Researcher: The target is a spore coat protein U domain-containing protein from Chitinophagaceae: MKKILFAALALAGTFQMAQANTLTINNLTNCTLRCGISYYGDVMVPPGLSTYTSTPGNDISSLKLEFLAVNGSYLQLVSGITPSYSSGAGMPSPVCPTPMGYLTLSWAQASPTANATMIIF

The starting design is a 69-residue minibinder: QISEKVKEFLNFLEEILDGPKPEESKKIKKAFIEQLKEFKEENKEYPFGFGDIYISREEADEILKILEQ

Computed backbone of the complex, before any changes:
Amino acid sequence: MKKILFAALALAGTFQMAQANTLTINNLTNCTLRCGISYYGDVMVPPGLSTYTSTPGNDISSLKLEFLAVNGSYLQLVSGITPSYSSGAGMPSPVCPTPMGYLTLSWAQASPTANATMIIF
Amino acid sequence: QISEKVKEFLNFLEEILDGPKPEESKKIKKAFIEQLKEFKEENKEYPFGFGDIYISREEADEILKILEQ
């Protein structure tokens, strides 16, 4: 590659000081789930991988999952850099069947500004 | 010898994986392995939390060696 690519990489390096971060959600259920993502907004998370990029200065570090339970209640689970593990065991089951019969969130993030991953199962 | 926290983590993971059908359990296990690998790649300010168990980067290495055997 030519010197033009080198200059583009150097310019990208200077923009790294005002970074966004990403949340990658791996939804292992067959349910589309409503999530409120910190500083990002409300999304519908389909089965499989989804990625959400913050605006610079508004790093993602937490999420609230809301679901309709079989008893008619809307219930929620919260996960993020803390608490990084959130289990719906013992709650009324979600109307949408899941592998466990309840929902679980597992979050990993090295620091508040790092990229984050979350598994829903 | 496997550390006590690593044993506790693996026992809890086995309890989680025993609930779903085998195909679903394999997907869950694979997703945890991937997440754990990303956790250990850099110096981590925060521990990896799994239920009430909080593991270090060194304990994550031990767990990965066992899970990928």
């Amino acid at each position: 590659m030519k010197k033009i690519l080198f200059a583009a990489l150097a310019l990208a390096g200077t923009f790294q000081m005002a970074q966004a971060n990403t949340l990658t959600i791996n939804n292992l259920t067959n349910c589309t789930l409503r999530c409120g993502i910190s500083y990002y907004g409300d999304v519908m998370v389909p089965p499989g991988l989804s990625t959400y990029t913050s605006t610079p200065g508004n790093d993602i570090s937490s999420l609230k999952l809301e679901f309709l339970a079989v008893n008619g209640s809307y219930l929620q689970l919260v996960s993020g850099i803390t608490p990084s593990y959130s289990s719906g065991a013992g709650m009324p089951s979600p109307v949408c069947p899941t592998p466990m019969g309840y929902l679980t969130l597992s979050w990993a993030q090295a620091s508040p500004t790092a990229n984050a991953t979350m598994i829903i199962f | 010898q496997i550390s006590e926290k690593v044993k506790e983590f693996l026992n809890f993971l086995e309890e989680i994986l025993d609930g779903p059908k085998p195909e679903e359990s394999k997907k869950i296990k694979k997703a945890f392995i991937e997440q754990l690998k990303e956790f250990k790649e850099e110096n981590k300010e925060y521990p990896f939390g799994f239920g009430d168990i909080y593991i270090s980067r060194e304990e994550a290495d031990e767990i990965l060696k066992i899970l990928e055997q």

How does it sit?

Modeller: The binder's second helix lies across the target's strands, with I28, A31 and F32 covering a hydrophobic patch formed by target L28, I119 and F121. Binder Q35 hydrogen-bonds to target S106 and T117. The first helix and its following loop reach target Y85, P99 and M100, while a later loop and strand meet target S84 and the stretch around A110. All structures and binding effects here are computed estimates that only experiments could confirm.

Researcher: Which direction does binding move with the binder loop swaps N43→P and Y46→E?

Modeller: Sharply downward, in the prediction. Y46 rests on target I81, A110, S111 and P112, whereas glutamate only grazes A110. Proline loses position 43's faint contact. Lost ring packing or a stiffened loop could be responsible.

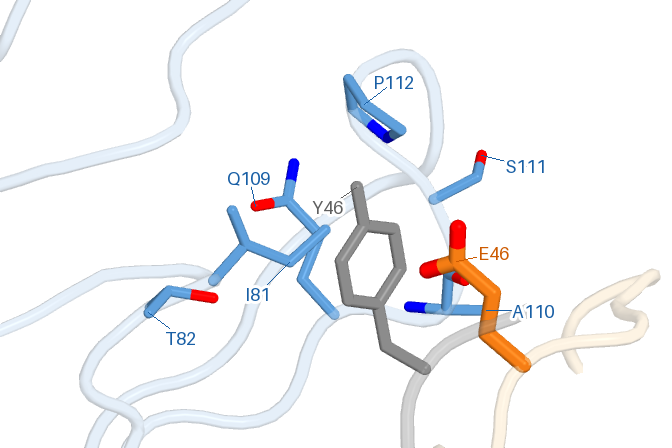
Y46→E near target I81, A110, S111 and P112, with the old side chain gray, the new one orange and target residues blue. Only one of the repeated predictions is pictured each time, with dashes for its possible hydrogen bonds; some don't hold up in repeat predictions, and the text doesn't count them.

Researcher: How would you describe the impact of E24→P with F32→W?

Modeller: Strongly negative, most likely. No reliable pose emerges. E24 touches target P99, and F32 sits on target S106, I119 and F121. Proline may disturb the second helix, or tryptophan may be too bulky.

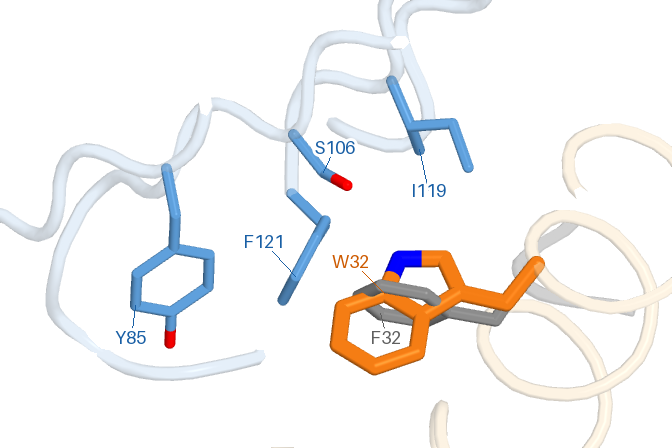
F32→W beside target S106, I119 and F121.

Researcher: What is the expected outcome of I28→T with F48→L?

Modeller: Likely much impaired, with the binder's placement uncertain. I28 meets target L28 and F121, greasy partners that may suit polar threonine poorly. Strand residue F48, on target A108, changes too, so the cause stays open.

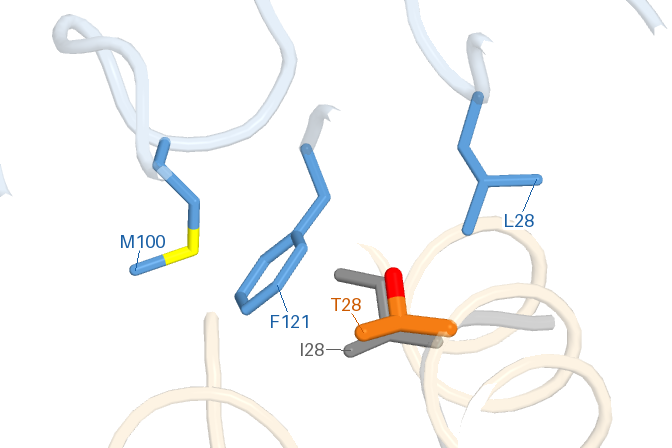
I28→T near target L28, M100 and F121.

Researcher: Which way does binding go with E24→A and F50→L?

Modeller: Nowhere; the prediction stays about flat. Alanine still touches target P99, suggesting that contact needs no charge. The binder shifts, and position 50 trades target Y85 for F121. The starting design remains the best design so far.

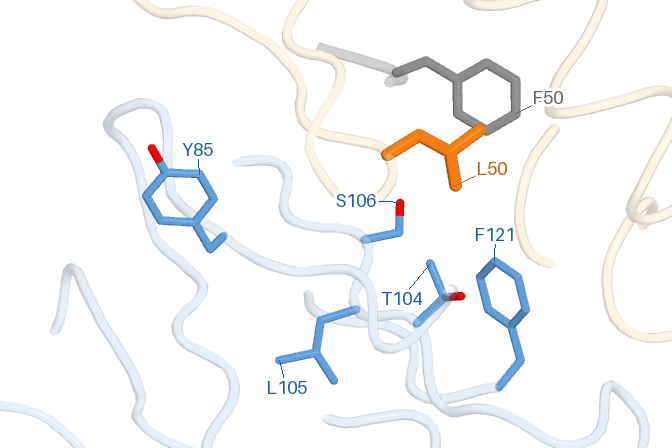
F50→L among target Y85, T104, S106 and F121.

Researcher: What is the impact of F12→L and I16→W in the first helix?

Modeller: Negative, most likely. Tryptophan keeps I16's contacts with target M100 and F121 and adds a hydrogen bond to Y85. Leucine, however, scarcely reaches Y85, and losing F12's ring there may outweigh that bond.

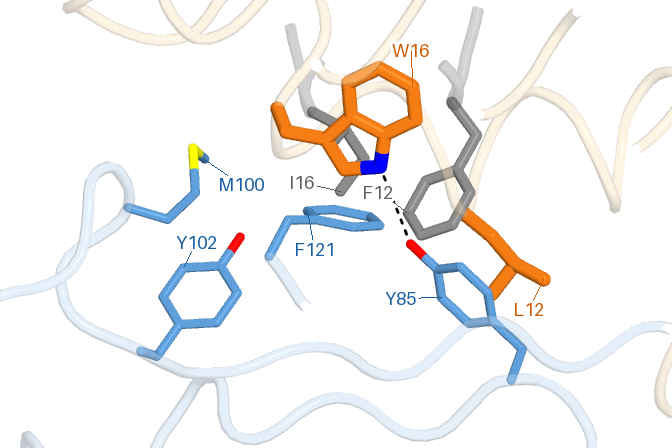
I16→W and F12→L near target Y85, M100 and F121.

Researcher: What should we expect from I28→F with Q35→E?

Modeller: Likely much weaker binding, without a trustworthy pose. Q35 bonds to the backbone and side chains of target S106 and T117. Glutamate cannot donate hydrogen bonds as glutamine does, and phenylalanine may crowd target L28 and F121.

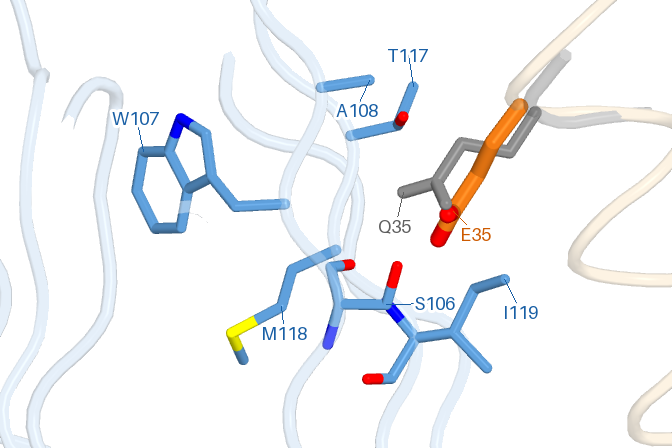
Q35→E laid onto the earlier pose, beside target S106, A108 and T117.

Researcher: Where does binding head with the loop swaps Y46→L and G51→V?

Modeller: Downward, as modelled. Leucine keeps none of the tyrosine's steady contacts, and position 51 goes from brushing target Y85 to brushing A110. The binder shifts, pulling P20 off target P99 and M100, which may add to the loss.

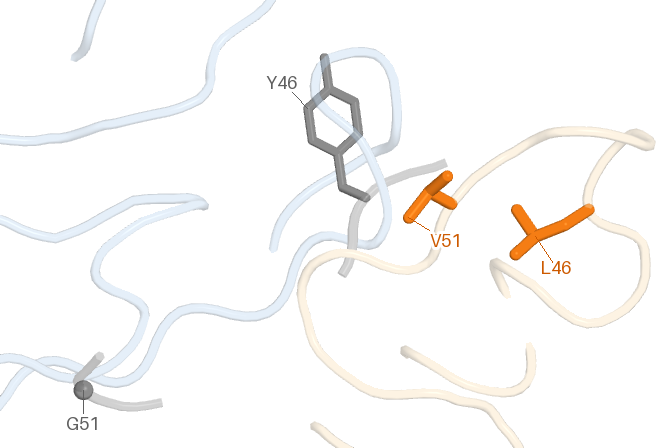
Y46→L and G51→V, with the old binder laid onto the new pose and no target residue close enough to draw.

Researcher: How would you describe the effect of F12→W with P20→Y?

Modeller: Positive, most likely. Tryptophan stays on target Y85, while tyrosine keeps the loop's contacts with P99 and M100 and also reaches F121. Broader aromatic coverage plausibly helps, though neither swap is isolated. Elsewhere, binder F39 gains target Q109 and A110, and binder E42 hydrogen-bonds to N115. This candidate becomes the best design so far.

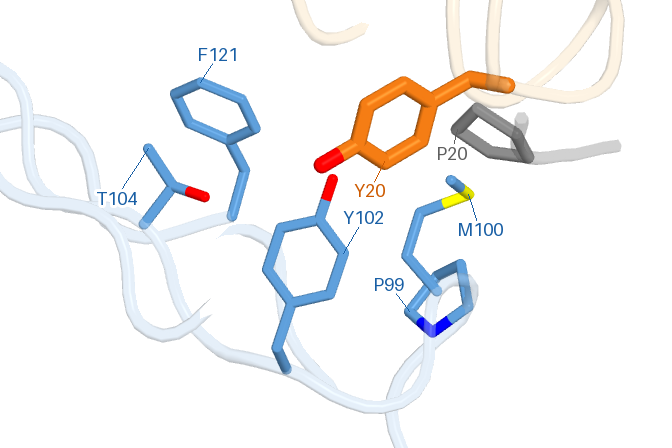
P20→Y against target P99, M100 and F121.

Researcher: Against that design, what is expected of the loop swaps G19→A and E42→P?

Modeller: Binding is likely much impaired. Proline loses E42's bond to target N115, and alanine only skims P99 and M100. The pose moves and binder Y20 leaves target F121. Both swaps restrict the backbone, which may explain the movement.

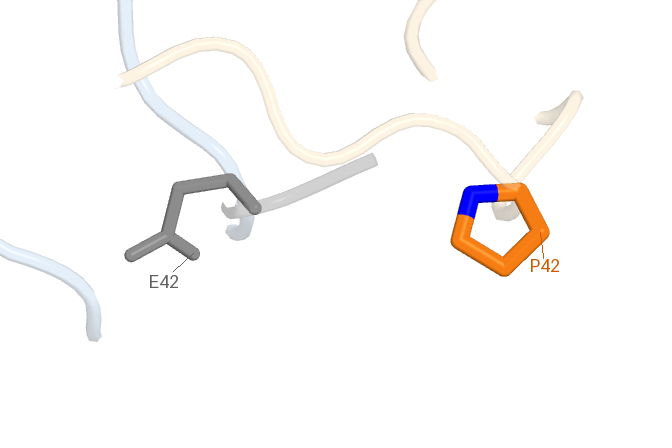
E42→P, with the old binder laid onto the new pose and no target residue near enough to show.

Researcher: Which direction does binding take with I28→V and F39→S?

Modeller: Steeply downward, by prediction. Valine keeps target F121 but loses L28. Serine hardly touches the target where F39 covers A108, Q109 and A110. Both shrink the second helix's contact surface, a plausible cause.

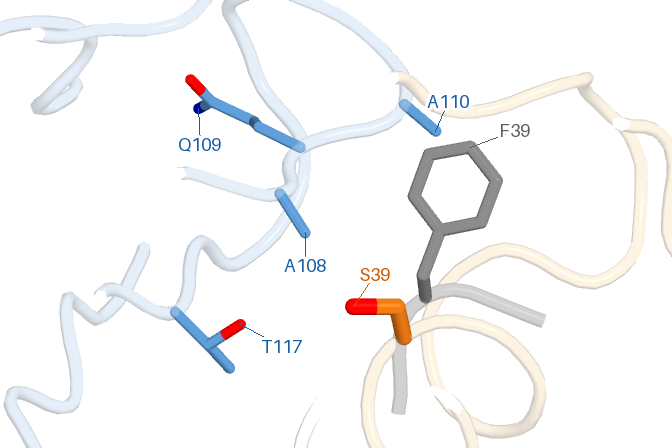
F39→S near target A108, Q109, A110 and T117.

Researcher: What impact do A31→R and E42→L have?

Modeller: A very negative one, most likely, with no dependable pose. Little A31 sits against target I119, where long, charged arginine may not fit. Leucine also cannot make E42's hydrogen bond to target N115.

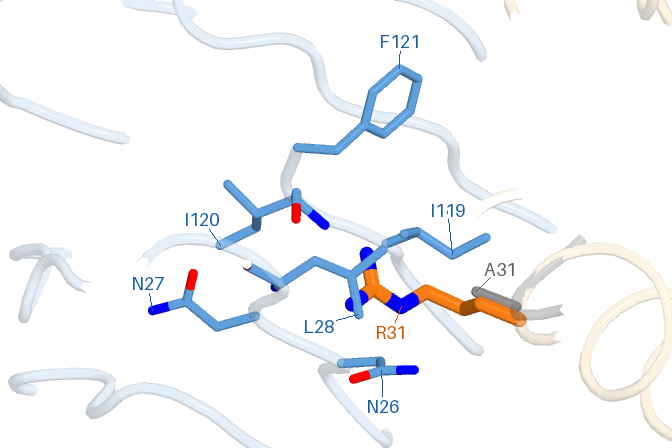
A31→R laid onto the earlier pose, near target N26, L28 and I119.

Researcher: What is the expected result of Y20→S with F32→W?

Modeller: Likely far weaker binding, and the pose is unresolved. Serine removes the ring lying on target P99, M100 and F121. Both candidates carrying W32 fare badly, hinting at limited room by target I119, though each carries a second swap.

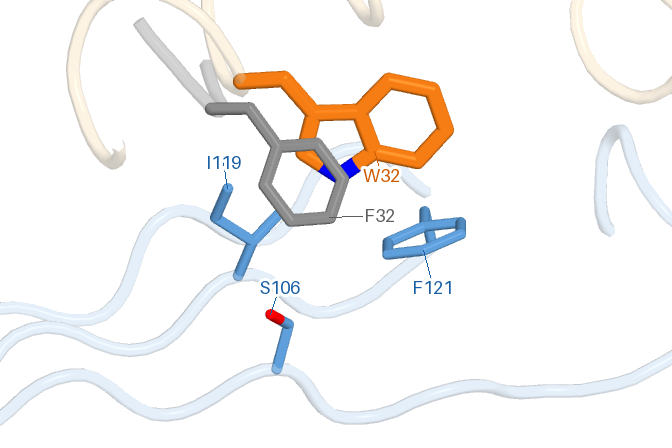
F32→W next to target S106, I119 and F121.

Researcher: Which way does binding move with Y46→E and F48→L together?

Modeller: Upward, in the prediction. By now Y46 has no steady contact to lose, and glutamate brushes target A110 and S111. Leucine settles onto target A108 and Q109, where F48 only grazes A110. Each swap appears earlier in a much poorer candidate, so partner swaps and surroundings seem to matter. This is now the best design so far.

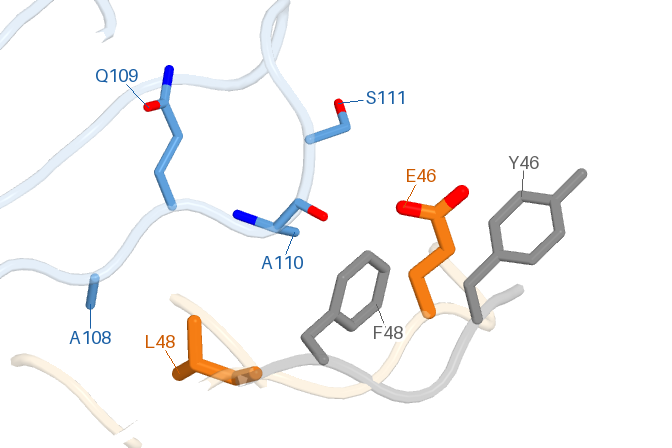
F48→L and Y46→E along target A108, Q109, A110 and S111.

Researcher: How would you describe the impact of G51→A with D52→G?

Modeller: Negative, most likely. The loop's backbone bond to target S84 passes from position 51 to 52, and alanine's backbone bonds to target W107. But binder I16 loses target Y85 and F121, and L48 loses A108, perhaps costing more than the extra bond gives.

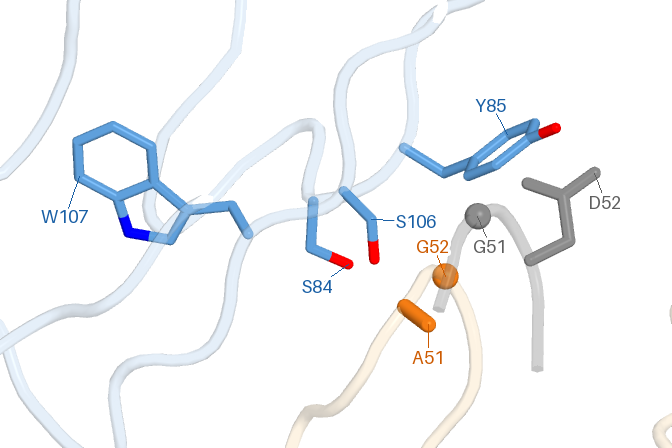
G51→A and D52→G near target S84 and W107, with the old binder laid onto the new pose.

Researcher: What do you expect from I16→T with I28→F?

Modeller: Likely greatly impaired binding, with no clear placement. Both isoleucines touch target F121. Threonine offers less hydrophobic surface, while phenylalanine may be too large beside target L28.

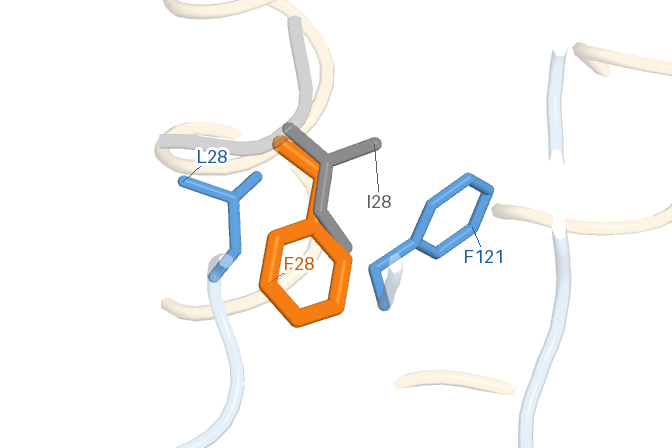
I28→F beside target L28 and F121.

Researcher: Where does binding go with L17→T and F32→V?

Modeller: Far downward, as computed. Valine hardly reaches target I119 and loses S106 and F121, probably leaving a gap, and binder I28 comes off target L28. Position 17 has no steady target contact either way, though threonine could unsettle the first helix.

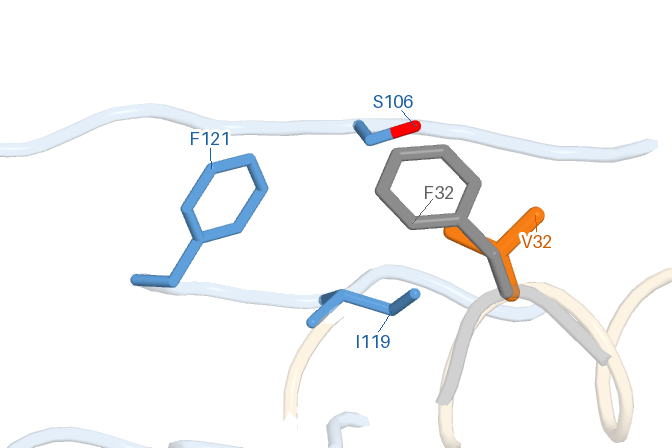
F32→V facing target S106, I119 and F121.

Researcher: What is the effect of W12→R with E38→R?

Modeller: Strongly negative, most likely. R38 lies against target T117 more fully than glutamate does, but R12 loses target Y85. As with leucine there, the missing ring is a reasonable suspect.

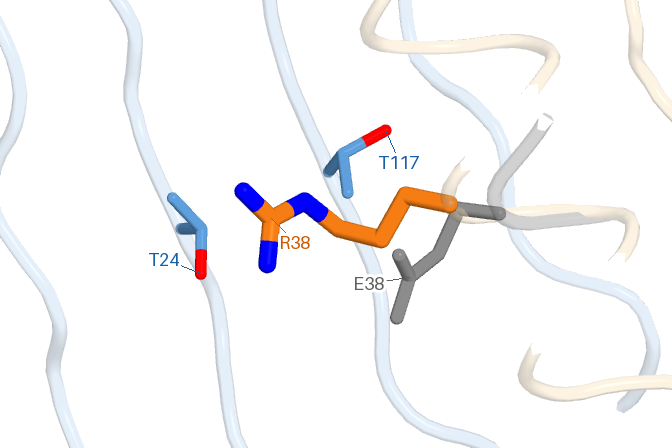
E38→R near target T24 and T117.

Researcher: What is the expected outcome of I28→Y with A31→S?

Modeller: Likely much impaired, with no convincing pose. Tyrosine brings bulk and a hydroxyl to target L28 and F121, and serine puts another hydroxyl by I119. Neither seems suited to that hydrophobic patch.

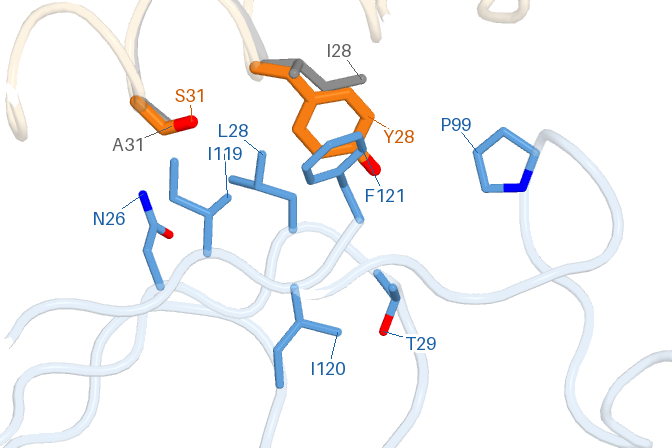
I28→Y and A31→S laid onto the earlier pose, near target L28, I119 and F121.

Researcher: Which design is best overall?

Modeller: The one carrying F12→W, P20→Y, Y46→E and F48→L. It is predicted to bind far better than the start, with a confidently modelled interface: QISEKVKEFLNWLEEILDGYKPEESKKIKKAFIEQLKEFKEENKEEPLGFGDIYISREEADEILKILEQ

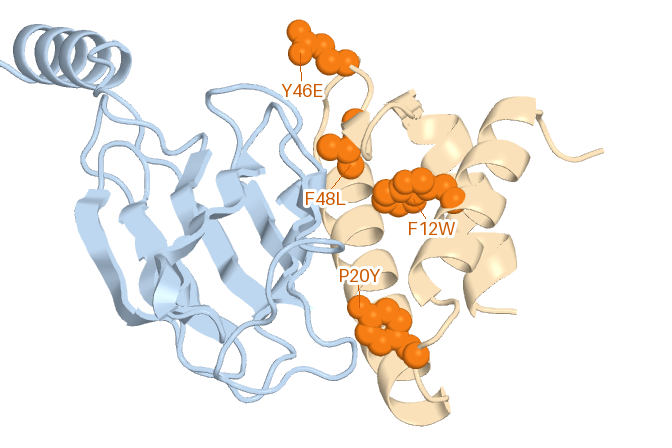
The final complex, with the target pale blue, the binder pale orange and side chains that differ from the start as orange spheres.

Researcher: What does this target want from a binder?

Modeller: The predictions favor close hydrophobic cover of target L28, I119 and F121, using binder isoleucines at 16 and 28, small alanine at 31 and phenylalanine at 32. They favor aromatic rings at binder 12, against target Y85, and at 20, across P99, M100 and F121. Binder Q35 supplies hydrogen bonds to target S106 and T117, F39 and L48 cover target A108 to A110, and the backbones of G49 and G51 bond to target S84.

They disfavor resizing binder 28 or 32, polar groups at 28 or 31, a charge at 35, losing the rings at 12, 20 or 39, and prolines at 24, 42 or 43. Since every swap comes paired with another, these preferences for single positions remain inferences.